Researcher: The target is the signal recognition particle 19 kDa protein from Methanotrichaceae.

Target sequence: MSSKDGRWVIWPAYIDAGRSRGQGRAVSRRDAVEEPTVDEILVAALEMGLQAEAERDKHYPKEWWEKSGRVRVQKKGPKAALVREIATRIRRRRG

Starting minibinder: GESEEEREEREQEIAEEARRRGQELLRQGLSAKEILERAKEFLREQRDKGLLPSDYGDDPQFYFPGRDLSDPEFDREFKAKLAAQ

Computed backbone of the complex, before any changes:
């Protein structure tokens, strides 16, 4: 089903400090998180008050052998800002 | 024009096809190195058709830096990832 229902697709790769930008990282390494999980992204989105759903059987296209899952998150403001805030919340939750 | 959502969905479909092809080769007994080389060819084809970005990396060594793709330990690790549902 299309994501035209007003949601962004957020892949763990977007915020993974272990990946280069060419490998899919969408935030600076300083803002990123080591080995982020779908569950951490889902929790962060829900803490922000956004509708969110994990799709655990999805494979990140650039790394098709890797079942990372992904999270569909309600669109609210720019995607880049949302992705950075998710990463920030994950870092804070990890302590 | 194509929306970001439509592009992401197309890329997801291509990745799922690469995985299906890889799983079939796994069943045929090919090594991880051979499976990755076949996937590289498939992905390059999609890129040449304009279905993936022109700067889409297709070299498996880029994603496994410092690993010998022929090493038995790598072979086992990659096959386990590919076999996982």

Modeller: All structures and binding outcomes here are a model's predictions, not measurements.

Researcher: What does Y63K, in the binder's loop, do as a first step?

Modeller: It leaves the design about as likely to bind, by the model. Tyrosine lies against the target's Q23, K62, E63 and W65, whereas lysine keeps only W65. Binder E8 gains a hydrogen bond to target W11, but other packing is lost, so the contacts don't readily explain the tie. The starting sequence remains the working design.

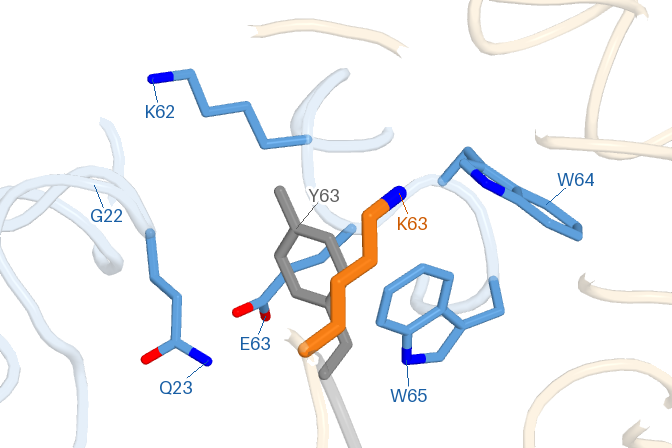
Y63K near target Q23, K62, E63 and W65, with the old side chain gray, the new one orange and target residues blue. In every panel, a dashed line is a polar contact in that particular model; a bond that most other predictions lack is treated as absent in the text.

Researcher: And Q12R/F78V/A84K, across helices 1 and 3?

Modeller: That is far inferior by the score, with no reliable bound arrangement. Binder Q12 normally hydrogen-bonds to the backbone of target H59, F78 rests on target W64 and W65, and A84 grazes target K67. Shrinking F78 or adding positive charge near target lysines could hurt, but these effects can't be separated.

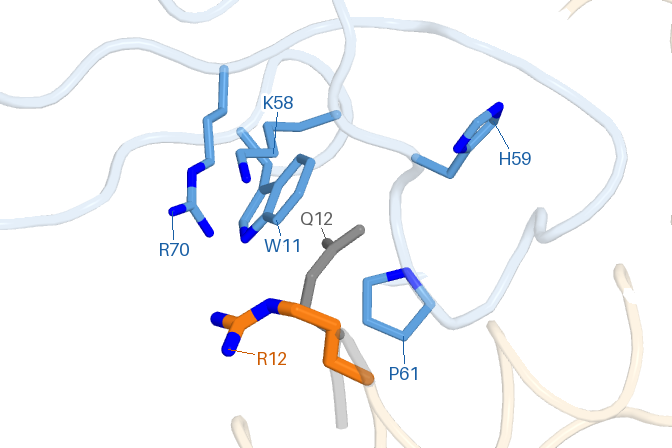
Q12R beside target W11, K58, H59, P61 and R70.

Researcher: What about E9T in helix 1?

Modeller: By the model it is more likely to bind, and it becomes the working design. Neither side chain makes lasting contact with the target. Elsewhere, binder R19 trades a hydrogen bond to the target's W65 backbone for packing against W64, and binder E11 eases away from target P61. These shifts give no clear reason for the gain.

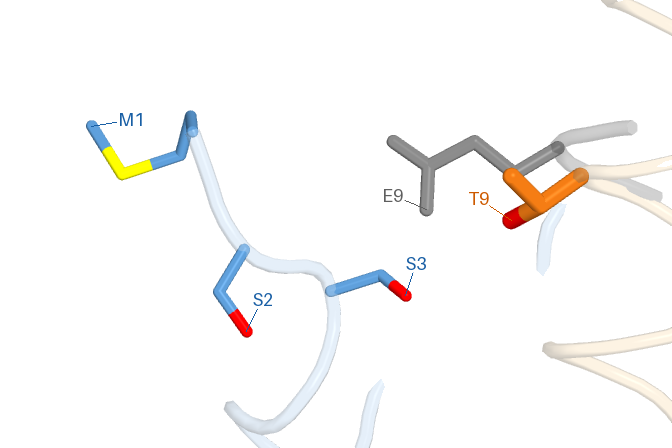
E9T with target M1, S2 and S3.

Researcher: How does K81L in helix 3 fare?

Modeller: It is inferior by the score. Lysine forms a salt bridge with target E66, while leucine only brushes W65 and E66. Binder Q12 also loses its hydrogen bond, and R19 and F78 come off target W64. The charge pair probably helps seat this helix.

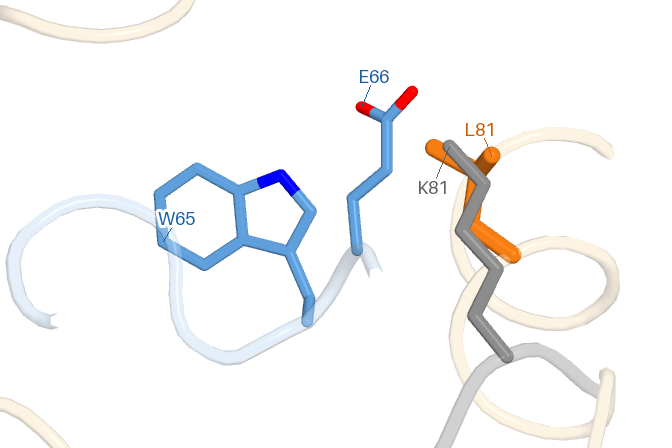
K81L next to target W65 and E66.

Researcher: And D55L in the loop?

Modeller: The score is essentially level, so D55 stays. A salt bridge with target K62 gives way to packing against target G22, and the two contacts may be worth about the same.

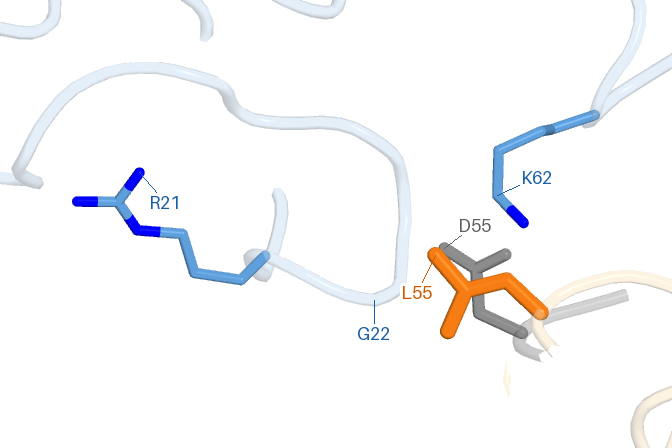
D55L with target R21, G22 and K62.

Researcher: What comes of E4M/E11K/A15R, all in helix 1?

Modeller: The model finds it far less likely to bind and cannot place it with confidence. In the working design, E4 touches target W8 and pairs with K79, while A15 sits against target P61 and E11 skims it. Removing acids beside a basic surface and crowding the proline with arginine are both plausible causes.

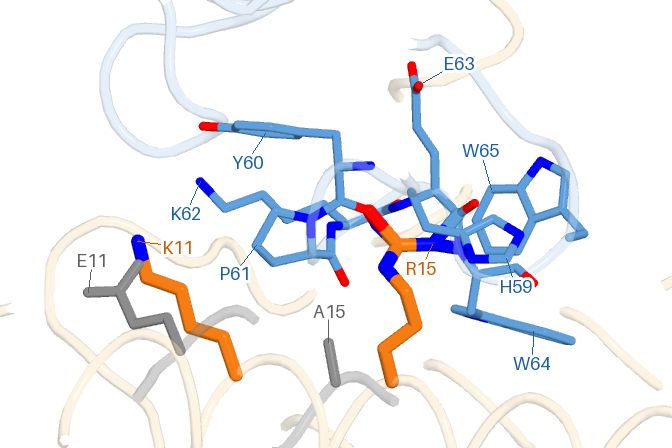
A15R and E11K along the target stretch from H59 to W65.

Researcher: What about L82K in helix 3?

Modeller: This substitution is far inferior by the score, and no dependable complex emerges. Leucine hardly reaches target W64, so direct contact doesn't explain so large a drop. It may support the binder's own hydrophobic packing, where a charge would be costly.

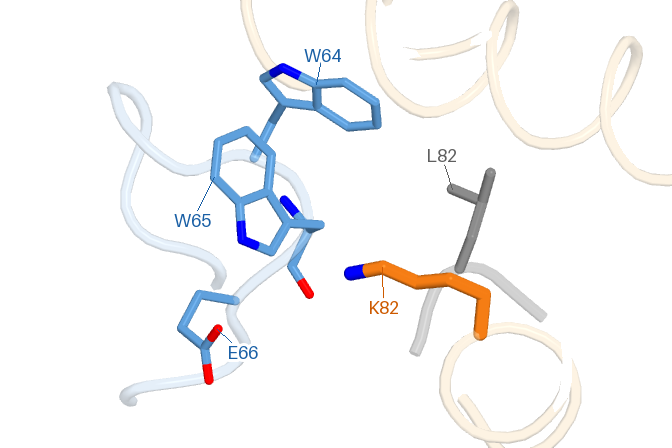
L82K, laid onto the earlier design's pose, near target W64, W65 and E66.

Researcher: Suppose a charge in helix 1 is reversed, with E5K?

Modeller: Binding becomes far less likely, by the model. In the working design, E5 only grazes target G6 and R7, and lysine finds no stable partner. Binder Q12 also loses its hydrogen bond to target H59. Since E5 pairs with target K75 in the starting design, a positive charge here may be repelled.

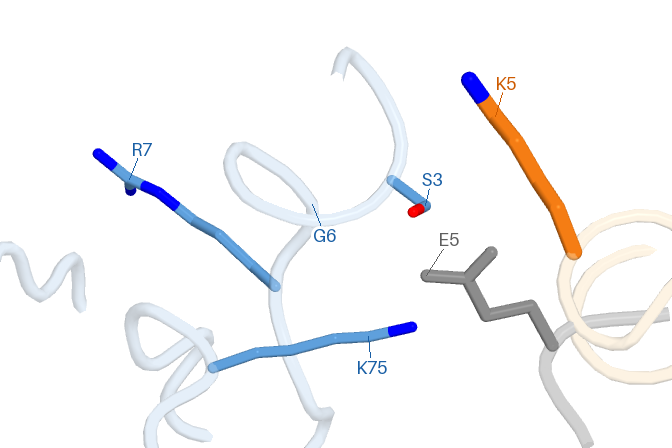
E5K near target G6, R7 and K75.

Researcher: And F64W in the binder's loop?

Modeller: By the score it is inferior. Both rings lie against target W65, and no other contact changes, which leaves the loss unexplained. The larger indole may simply fit less comfortably.

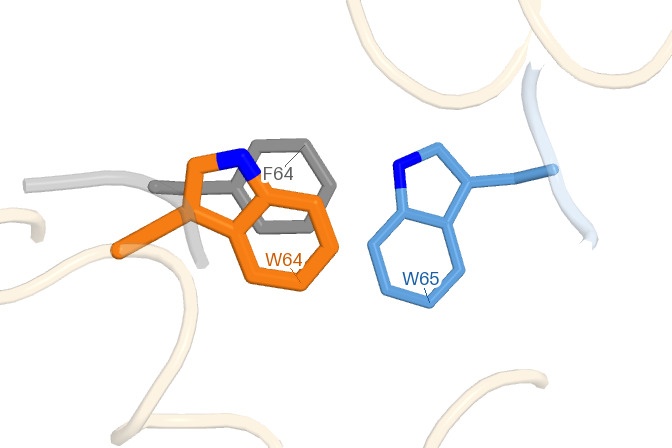
F64W beside target W65.

Researcher: What does Q12W/Y56F/R76K do, spanning helix 1, the loop and helix 3?

Modeller: It is superior by the score, and all three substitutions carry forward. Binder W12 keeps the hydrogen bond to the target's H59 backbone and spreads its ring over W11, K58 and P61. F56 meets target P61 and K62 as tyrosine does, and position 76 has no steady partner either way. Binder L36 gains contact with target W64, while D55 loses its salt bridge. The broader packing at position 12 is an appealing explanation, though this step doesn't isolate it.

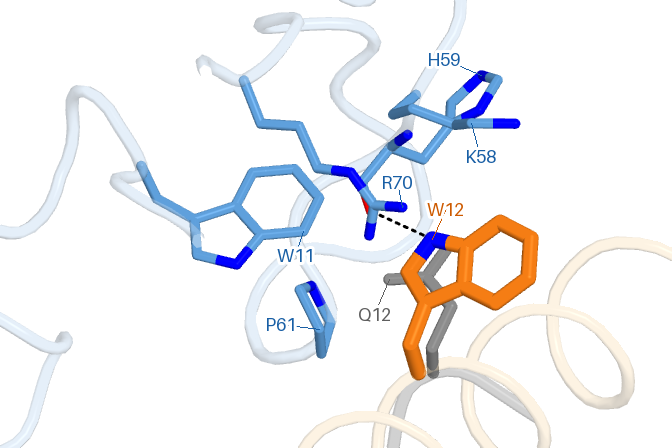
Q12W among target W11, K58, H59 and P61.

Researcher: How about W12E/R19H/F56Y, in helix 1 and the loop?

Modeller: That variant is far less likely to bind, by the model. Glutamate gains a salt bridge with target R70 but gives up the tryptophan's packing and hydrogen bond. Histidine keeps target H59 without reaching W64, and tyrosine hydrogen-bonds to the target backbone at P61 and K62. The new polar contacts seem a poor exchange for the lost packing.

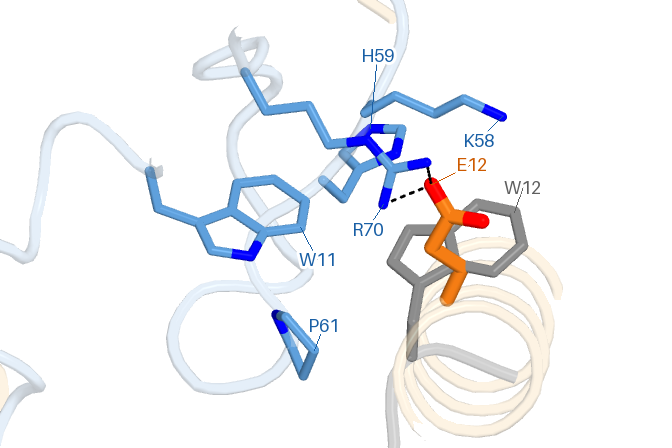
W12E with target W11, K58, H59, P61 and R70.

Researcher: And A15L/I35Y/Q85F, in helix 1, helix 2 and the tail?

Modeller: It comes out far inferior by the score, with no trustworthy placement. Beforehand, A15 nestles against target P61, I35 just reaches target W64, and Q85 hydrogen-bonds with target H59 and K67. All three side chains grow, so crowding is plausible. Both steps that enlarge A15 lose a defined pose, though each includes other changes.

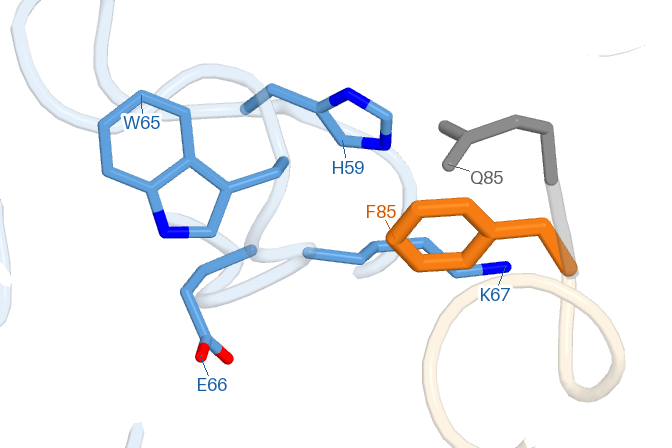
Q85F near target H59, W65, E66 and K67.

Researcher: What happens with W12Q/F62L/Y63F, in helix 1 and the loop?

Modeller: The model rates it less likely to bind. Glutamine retains target K58 and the H59 hydrogen bond but loses W11 and P61. Leucine keeps a backbone hydrogen bond to target Q23 without the packing on G22 and Q23, while F63 preserves the tyrosine's contacts. Thinner packing at binder position 12 or 62 could be responsible.

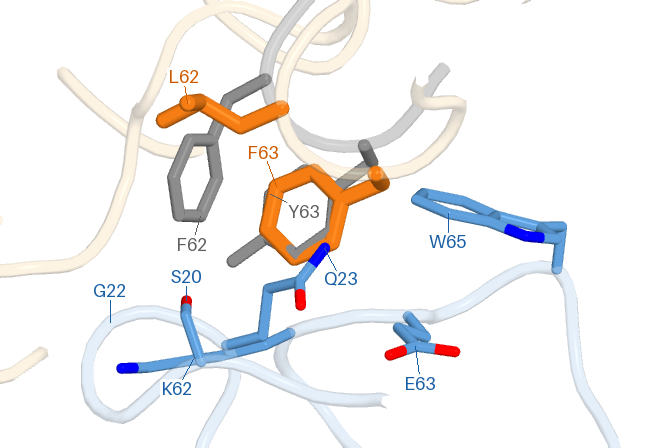
Y63F and F62L with target G22, Q23, K62, E63 and W65.

Researcher: And F62K alone?

Modeller: This one is superior by the score and becomes the working design. The binder's new lysine keeps the backbone hydrogen bond and packing with target Q23, but releases G22. Binder D55 regains its salt bridge with the target's own K62, and W12 slips off target K58. Lysine may suit an exposed edge, packing with its stem while its charge stays in water, but the contacts don't settle the cause.

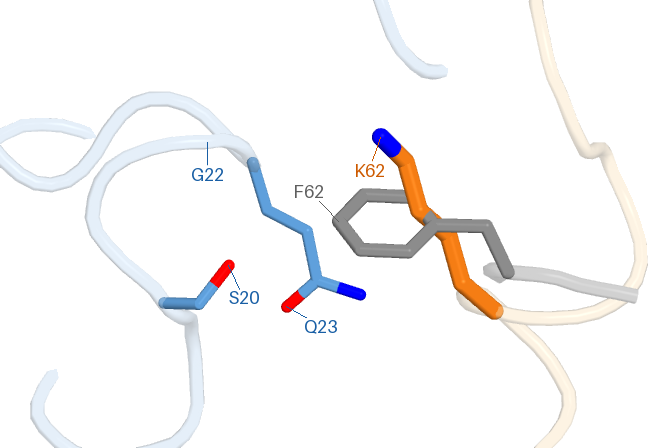
F62K beside target S20, G22 and Q23.

Researcher: What does E5R do in helix 1?

Modeller: It makes the design far less likely to bind, by the model. A salt bridge to target K75 is replaced by one to target D5, and binder L36 and F78 lose some contact with target W65 and W64. Lysine and arginine both fare badly here, suggesting that positive charge is unwelcome even when it finds a partner.

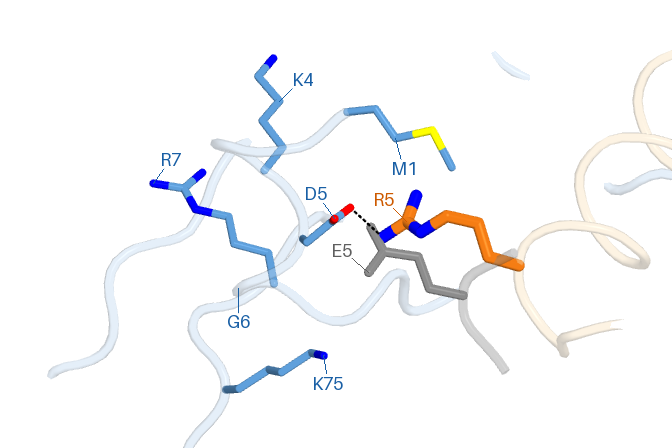
E5R near target D5, R7 and K75.

Researcher: How does R19L, further along that helix, compare?

Modeller: It ranks as inferior by the score. Leucine touches target H59 and W64 just as arginine does, although binder F78 loses contact with that tryptophan. Arginine's reach or its flat, charged tip may suit these aromatic rings better.

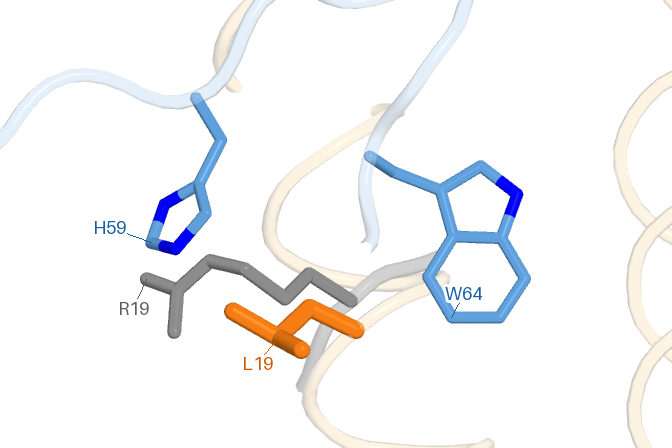
R19L with target H59 and W64.

Researcher: And E4F/E8Q/Q85E, in helix 1 and the tail?

Modeller: Binding is less likely, by the model. Binder E4 and E8 both lose salt bridges to target K79: phenylalanine scarcely meets it, and glutamine hydrogen-bonds to target Y14 instead. Position 85 keeps its backbone hydrogen bond to target K67. The missing charge pairs are the likeliest cause, though no substitution is isolated.

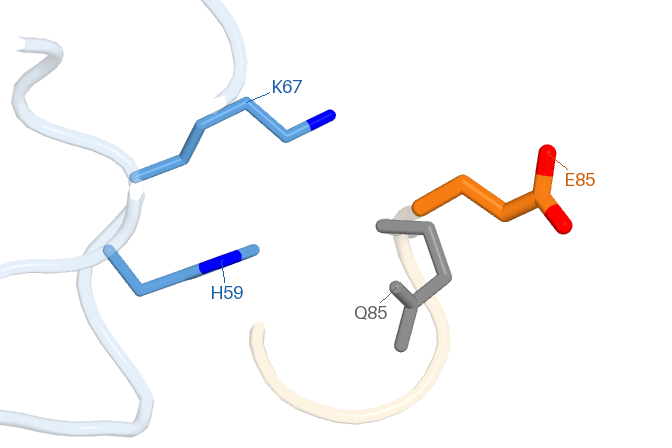
Q85E near target H59 and K67.

Researcher: Which design is best overall?

Modeller: The one carrying E9T/Q12W/Y56F/F62K/R76K. It is far superior to the start by the score, and its interface is predicted with confidence.

Final sequence: GESEEERETREWEIAEEARRRGQELLRQGLSAKEILERAKEFLREQRDKGLLPSDFGDDPQKYFPGRDLSDPEFDKEFKAKLAAQ

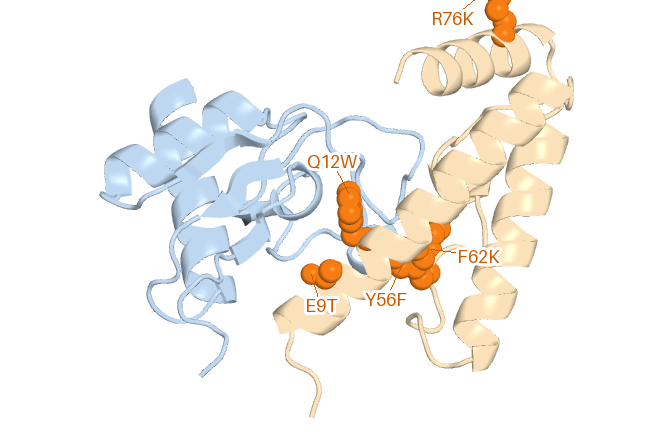
The final complex, with the target pale blue, the binder pale orange and side chains that differ from the start as orange spheres.

Researcher: So what does this target want from a binder?

Modeller: The predictions favor hydrophobic cover for the target's loop from H59 to W65. Binder W12, a small A15 and an aromatic F56 surround target P61. Binder A18, L36, A39, Y63, F64 and F78 enclose target W64 and W65, although position 63 also tolerates lysine. Arginine is preferred at binder position 19, against target H59 and W64.

Around that patch, they favor complementary charges: binder E4 and E8 for target K79, E5 for target K75, and K81 for target E66. The salt bridge from binder D55 appears replaceable. Threonine at binder position 9 and lysine at 62 are also favored, for less obvious reasons.

They disfavor positive charge at binder position 5, lysine at 82, leucine at 19 or 81, and tryptophan at 64. Enlarging A15 or removing the acids at 4 and 8 also looks risky, though that evidence comes only from combined substitutions.